Mutating a nanobody against a bacterial RNA methyltransferase

The target is a bacterial RNA methyltransferase, possibly a single domain of it: MAYDEGLSFRVEEILADTSAFIAKKMFGGIGYLFRGNMTCGVIQNALIVRLSQQDYQTALQKPNTRKFEMTGKEMRGWLLVDPDGTSDDNDLKNWINSALQFSATLPPK

The starting nanobody, numbered sequentially along its chain, is: QVQLQESGGGLVQAGGSLRLSCAASGRTFSIDAMGWFRQAPGKEREFVTAINRRNEVLNYADSVKGRFTISRDNAKNTAYLQMNSLKPEDTAVYYCAGLVVRDGNFGDYEEYWGQGTQVTVSS

None of these binders has been made or assayed, and every structure and binding effect is a prediction.

The first candidate, Asn52Leu/Asp108Tyr/Glu111Pro, is predicted to bind much more weakly than the starting design. Originally, Asn52 in CDR2 rests against target Thr71 and Gly72, while in CDR3 Asp108 forms a salt bridge with target Lys109 and Glu111 touches target Met26. Tyrosine cannot supply that charge, and proline restricts the backbone. The mutant has no reliable modelled placement, however, and the blame cannot be divided.

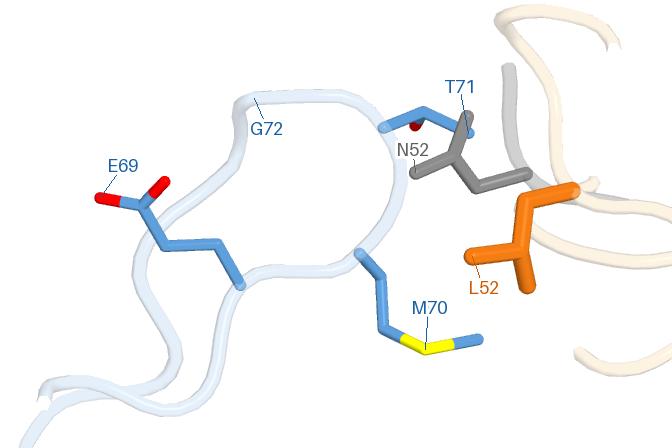
Asn52Leu beside target Glu69, Met70, Thr71 and Gly72, with the old side chain gray, the new one orange and the target blue. Dashes in these pictures mark polar contacts in a single prediction; the description keeps to bonds found in a majority of the models.

Asp32Gln, in CDR1, lowers predicted affinity. The aspartate contacts target Thr71 and pairs with target Lys73. Glutamine is neutral and one carbon longer, so either charge or length could matter; the model cannot place this mutant with any certainty.

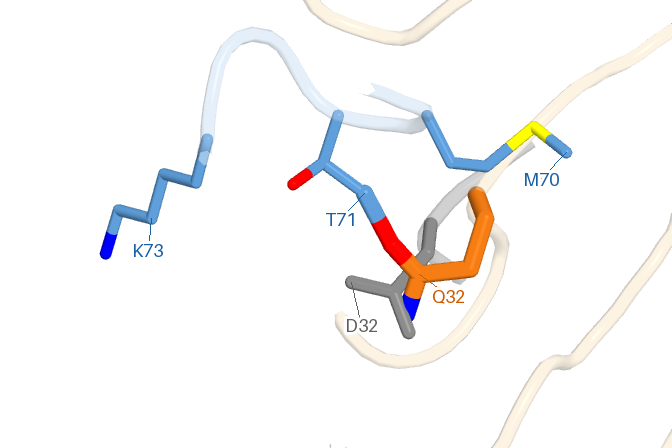
Asp32Gln near target Met70, Thr71 and Lys73.

With Leu58Asp, the nanobody is predicted to bind worse. This CDR2 leucine lies against target Met70, a pairing of two nonpolar side chains. No dependable complex emerges for the mutant, but a carboxylate is costly to strip of water and probably makes a poor neighbour for methionine.

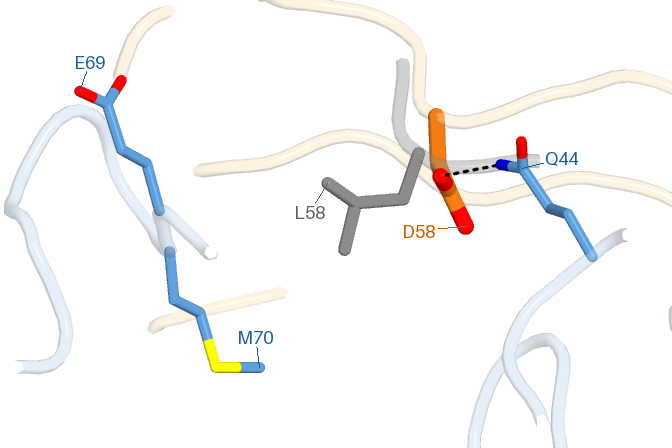
Leu58Asp with target Gln44, Glu69 and Met70.

For Asp32Lys/Gly98Asn, predicted affinity decreases sharply. Lysine puts a positive charge where Asp32 pairs with target Lys73, and asparagine adds a side chain at a CDR3 position that only grazes target Phe27. Repulsion and crowding are both plausible, though the binding geometry is too uncertain to show either.

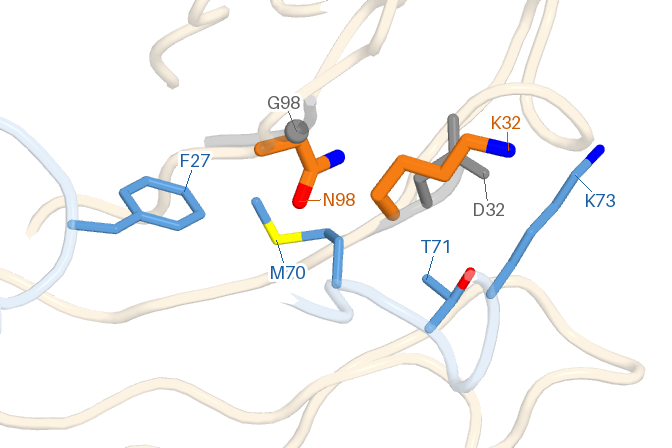
Asp32Lys/Gly98Asn near target Phe27, Thr71 and Lys73.

Gly35Arg/Asn105Pro/Phe106Tyr is predicted to bind far worse. Before mutation, Gly35 in CDR1 just reaches target Phe27, and Asn105 in CDR3 brushes target Arg76 and Trp78. Phe106 contacts target Ser52, Gln53 and Phe102, with a backbone hydrogen bond to target Arg50. A large, charged arginine may not fit in place of glycine, but no trustworthy structure results to separate the three effects.

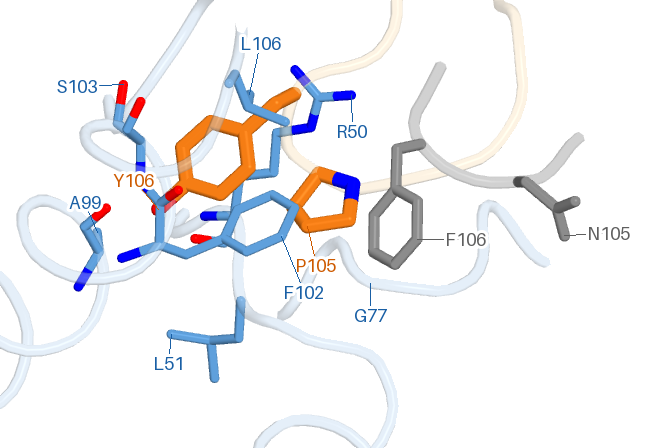
Phe106Tyr and Asn105Pro, laid onto the earlier design's pose, near target Arg50, Gly77 and Phe102.

Asp32Glu/Ala50Phe/Leu99Lys brings a large decrease in predicted affinity. Glutamate keeps the charge at position 32 but lengthens its reach. Ala50 in CDR2 and Leu99 in CDR3 both sit against target Phe27, so the other mutations may crowd that ring and put a charge beside it. This remains an inference, since the mutant's position on the target is unresolved.

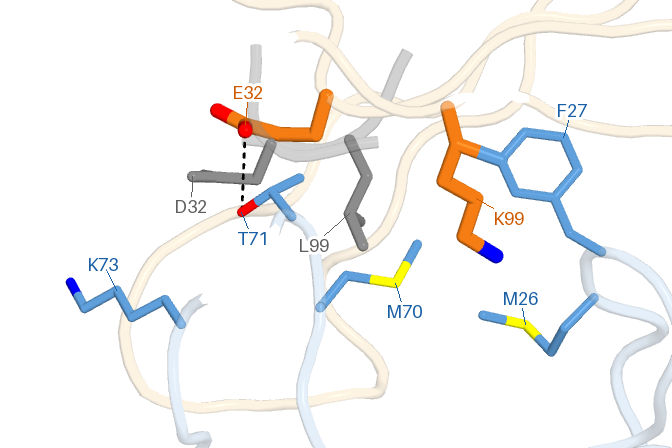
Asp32Glu and Leu99Lys with target Phe27, Thr71 and Lys73.

Asp32Ser leaves predicted affinity about the same. Serine keeps the contact with target Thr71 and gives up the salt bridge to target Lys73. Elsewhere, binder Phe106 picks up target Met38 and Met75, while binder Val101 leaves that Met75. The salt bridge thus looks dispensable, and the trouble with glutamine may have been its length. The starting sequence remains the best design so far.

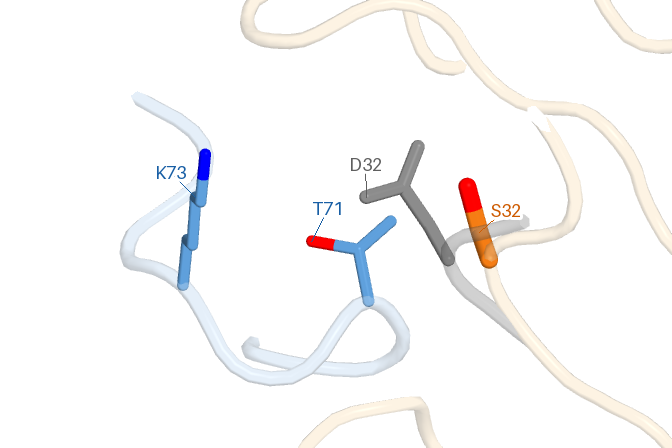
Asp32Ser beside target Thr71 and Lys73.

The next candidate, Asn59Leu, is predicted to bind more tightly. In CDR2, the asparagine lies against target Gln44, whereas the leucine contacts target Ala2. A nonpolar partner for alanine's methyl group may account for the gain. This becomes the best design so far, and the following candidates carry Leu59.

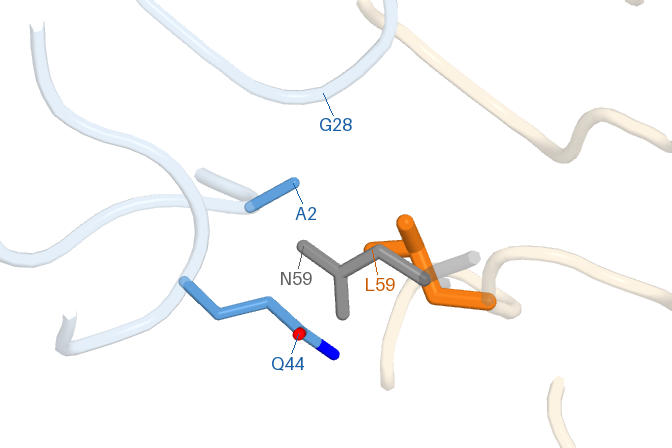
Asn59Leu among target Ala2, Gly28 and Gln44.

Predicted affinity falls steeply with Asp32Glu/Val101Glu/Tyr109Glu. In the parent, Asp32 pairs with target Lys73. Val101 in CDR3 touches target Thr71 and makes a backbone hydrogen bond to the same lysine, while Tyr109 covers target Met26. Two largely nonpolar contacts are exchanged for carboxylates, a likely cost, although the mutant cannot be positioned reliably.

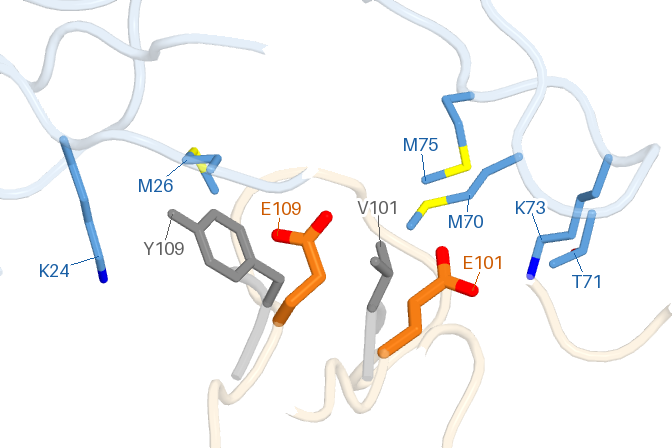
Val101Glu and Tyr109Glu near target Met26, Thr71, Lys73 and Met75.

Asn52Thr/Gly98Asn is predicted to bind more weakly. Threonine loses the hold of Asn52 on target Thr71 and Gly72 and only skims target Met70, while position 98 stays marginal to target Phe27. Binder Asp32, Leu58 and Val101 also lose contacts along the target loop from Met70 to Lys73. Loosening there probably outweighs new contacts with target Gln44 and Ile48, though either mutation could cause it.

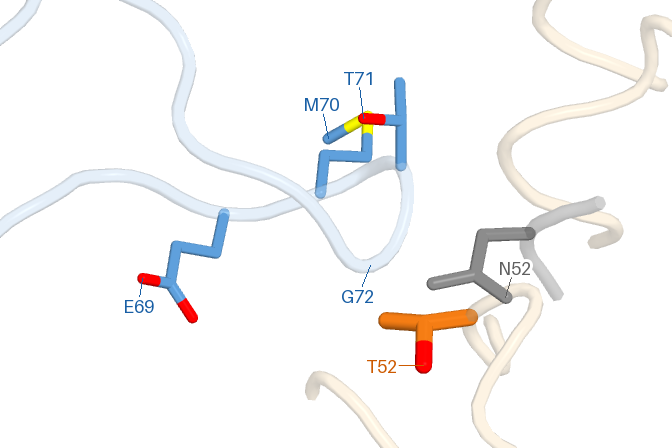
Asn52Thr beside target Glu69, Met70, Thr71 and Gly72.

Leu58Asn decreases predicted affinity. Asparagine still touches target Met70 and even adds a hydrogen bond to its backbone, while binder Leu59 gains target Gln44. An added hydrogen bond need not be a net gain, because the partners give up bonds to water. Together with the aspartate result, this suggests that position 58 prefers a hydrophobic side chain.

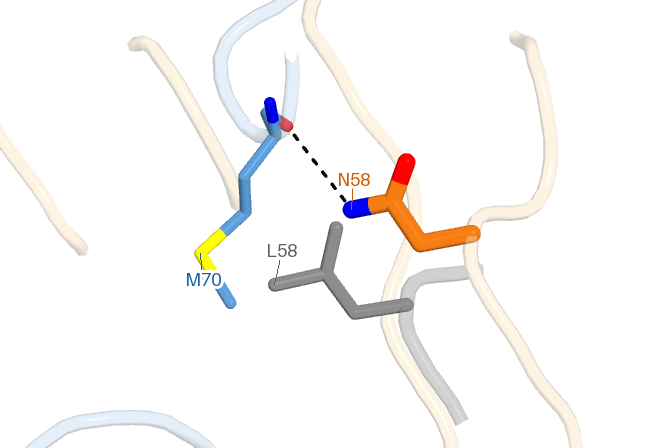
Leu58Asn against target Met70.

The candidate Asp32Ser/Leu99Val/Tyr109Asp is predicted to bind much worse. Ser32 was tolerated alone in the starting design, so suspicion falls on the other two mutations. Valine is shorter than the leucine that reaches target Phe27, and aspartate replaces the ring lying on target Met26 with a charge. The model offers no credible complex to check either idea.

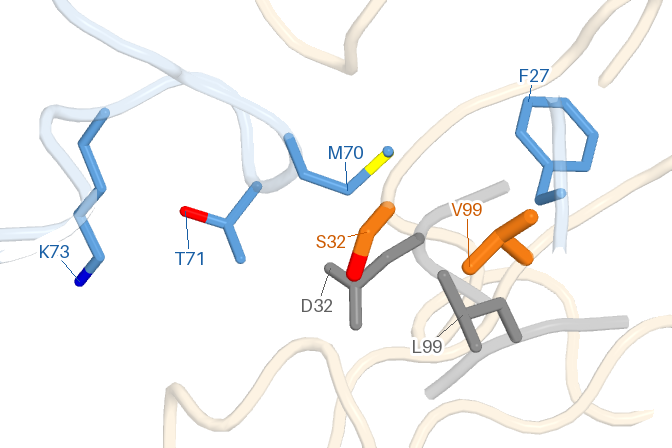
Asp32Ser and Leu99Val near target Phe27, Thr71 and Lys73.

With Val101Ile/Phe106Trp, predicted affinity decreases. In the best design so far, binder Phe106 occupies a hydrophobic patch of target Met26, Met38, Phe68, Met70, Met75 and Trp78. The larger tryptophan reaches target Ile43 and Ile48 but leaves Met70 and Met75. Ile101 takes up target Met75 while losing target Thr71 and the hydrogen bond to Lys73. Extra bulk seems to rearrange the packing without improving it.

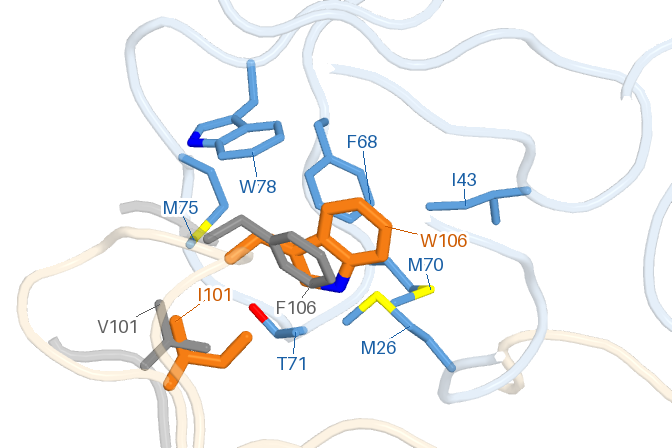
Phe106Trp/Val101Ile among target Met26, Ile43, Phe68, Met70, Thr71, Met75 and Trp78.

Gly104Val/Tyr109Trp is predicted to bind worse. Gly104 in CDR3 hardly meets the target, whereas valine contacts target Lys73 and makes a backbone hydrogen bond with target Arg76. Tryptophan keeps tyrosine's contact with target Met26 and extends to Met38, Phe68, Met75 and Trp78. Binder Asn105 and Phe106 gain hydrogen bonds too, so the added contacts do not explain the decrease.

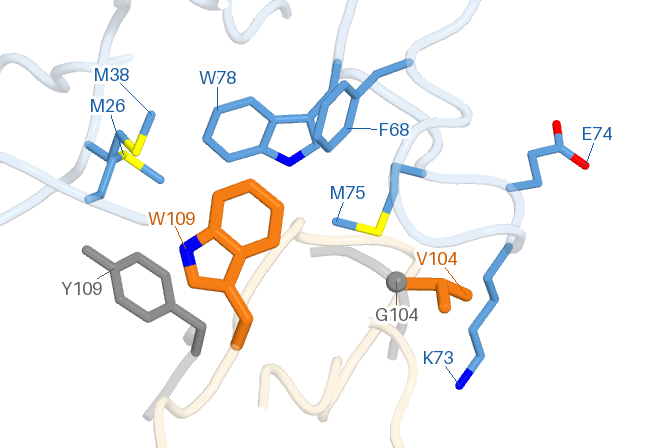
Tyr109Trp/Gly104Val with target Met26, Met38, Phe68, Lys73, Met75 and Trp78.

For Asn52Gly/Asp108Phe, the prediction is much weaker binding. Glycine removes the side chain that rests on target Thr71 and Gly72, and phenylalanine removes the charge that pairs with target Lys109. The mutant's placement is uncertain. As in the first candidate, positions 52 and 108 change together, so their contributions remain entangled.

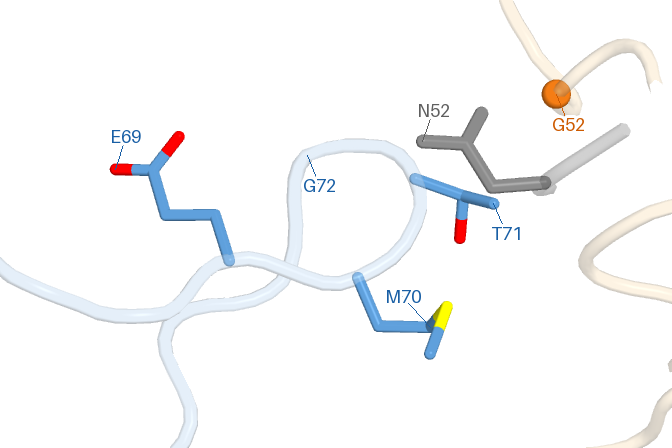
Asn52Gly near target Glu69, Met70, Thr71 and Gly72.

Leu58Ile/Asn105Asp/Phe106Pro is predicted to bind much more tightly. Isoleucine preserves the nonpolar contact with target Met70. Asn105 hydrogen-bonds to target Arg50; the aspartate instead forms a salt bridge with target Lys109, bonds to the backbone of target Met38 and leans on target Trp78. Proline keeps the hydrophobic contacts of Phe106 except target Met26, and may stiffen CDR3 in a useful shape.

Elsewhere, binder Gly107 gains a backbone hydrogen bond to target Lys24, and binder Glu44 loses its salt bridge with target Lys25. No single mutation can be credited, and all three are carried forward in the new best design so far.

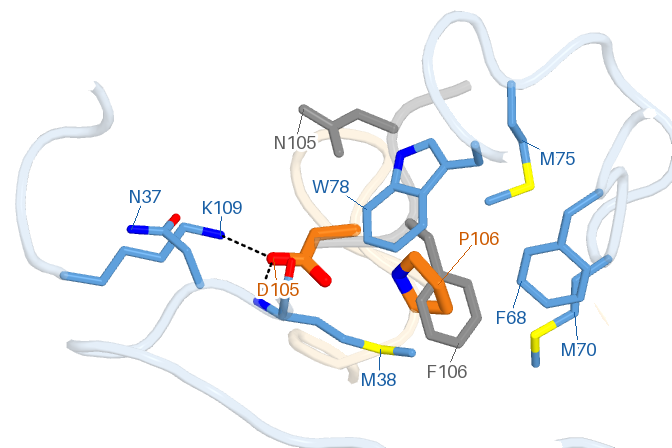
Phe106Pro and Asn105Asp among target Met38, Phe68, Met70, Met75, Trp78 and Lys109.

Arg54Ser/Gly107Arg causes a large drop in predicted affinity. Arg54 in CDR2 lies on target Gly72 and hydrogen-bonds to its backbone, while serine keeps no lasting contact. Arg107 loses glycine's bond to target Lys24 and only brushes target Arg50, Leu106 and Lys109, two of which share its charge. The nanobody shifts on the target, and new salt bridges to target Lys24 and Lys25 apparently fail to compensate.

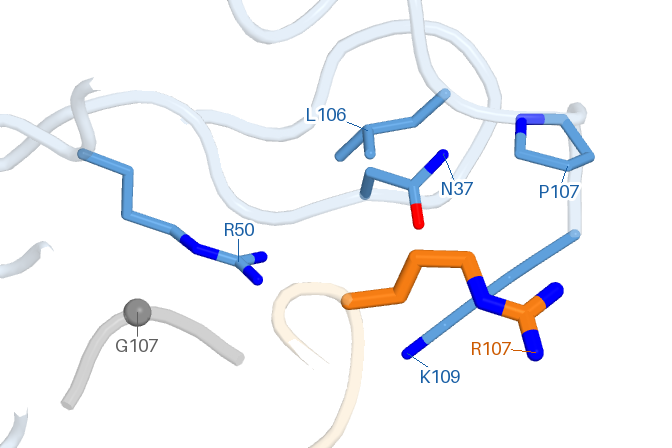
Gly107Arg near target Arg50, Leu106 and Lys109, with the old binder laid onto the new pose.

Met34Phe, in CDR1, is predicted to bind more weakly. Both side chains make only slight contact with target Phe27, and binder Arg53 and Arg54 actually gain interactions, so the contacts give no explanation. Position 34 usually points into a nanobody's core, where a rigid ring might fit poorly.

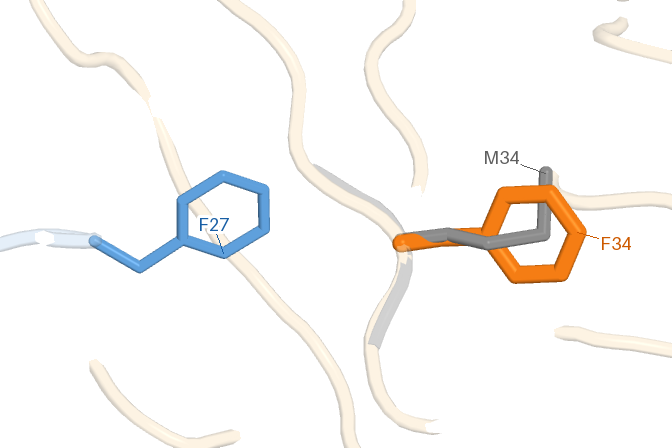
Met34Phe near target Phe27.

With Leu59Asn/Gly104Asp, predicted affinity increases. Leu59 by now contacts target Ala2, Gly28, Ile43 and Gln44. The restored asparagine hydrogen-bonds to target Gln44 and to the backbones of Ala2 and Gly28. Asp104 keeps glycine's backbone bond to target Trp78, and binder Asn52 gains a bond to the backbone of target Met70. Since leucine was favored earlier, either the preference at 59 depends on the surrounding design or Asp104 supplies the gain. Both mutations are kept.

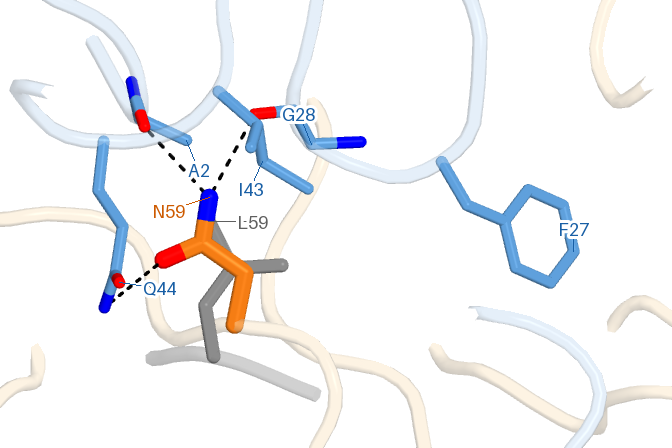
Leu59Asn among target Ala2, Phe27, Gly28, Ile43 and Gln44.

This last candidate is the best overall and is predicted to bind much more tightly than the start, with a confidently modelled interface. Its net mutations are Leu58Ile/Gly104Asp/Asn105Asp/Phe106Pro, giving: QVQLQESGGGLVQAGGSLRLSCAASGRTFSIDAMGWFRQAPGKEREFVTAINRRNEVINYADSVKGRFTISRDNAKNTAYLQMNSLKPEDTAVYYCAGLVVRDDDPGDYEEYWGQGTQVTVSS

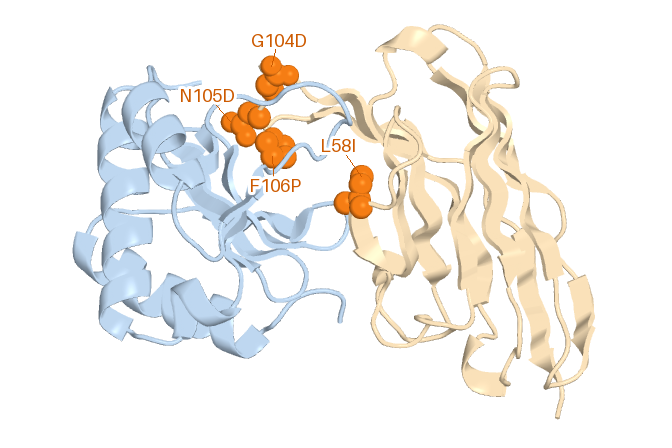
The final complex, with the target pale blue, the binder pale orange and side chains that differ from the start as orange spheres.

The predictions favor a binder that covers two hydrophobic features. Target Phe27 is enclosed by binder Ala33, Phe37, Phe47, Ala50, Ala97 and Leu99. The patch formed by target Met38, Met70, Met75 and Trp78 takes a compact proline at binder position 106, with a hydrophobic residue at 58 also meeting Met70. Along the target loop from Met70 to Lys73, the favored design keeps Asn52, Arg54, Val101 and a short side chain at 32. It surrounds target Lys109 with aspartates at 103, 105 and 108, while binder Gly107 and Tyr109 hold target Lys24 and Lys25. Binder position 59 can suit leucine or a hydrogen-bonding asparagine.

The clearest things to avoid, each tried alone, are aspartate or asparagine at binder position 58, glutamine at 32 and phenylalanine at 34. On the weaker evidence of combined mutations, the predictions also disfavor bulk or charge around target Phe27, tryptophan at binder position 106 or 109, acids at 101 or 109, arginine at 107, and loss of Asn52 or Asp108.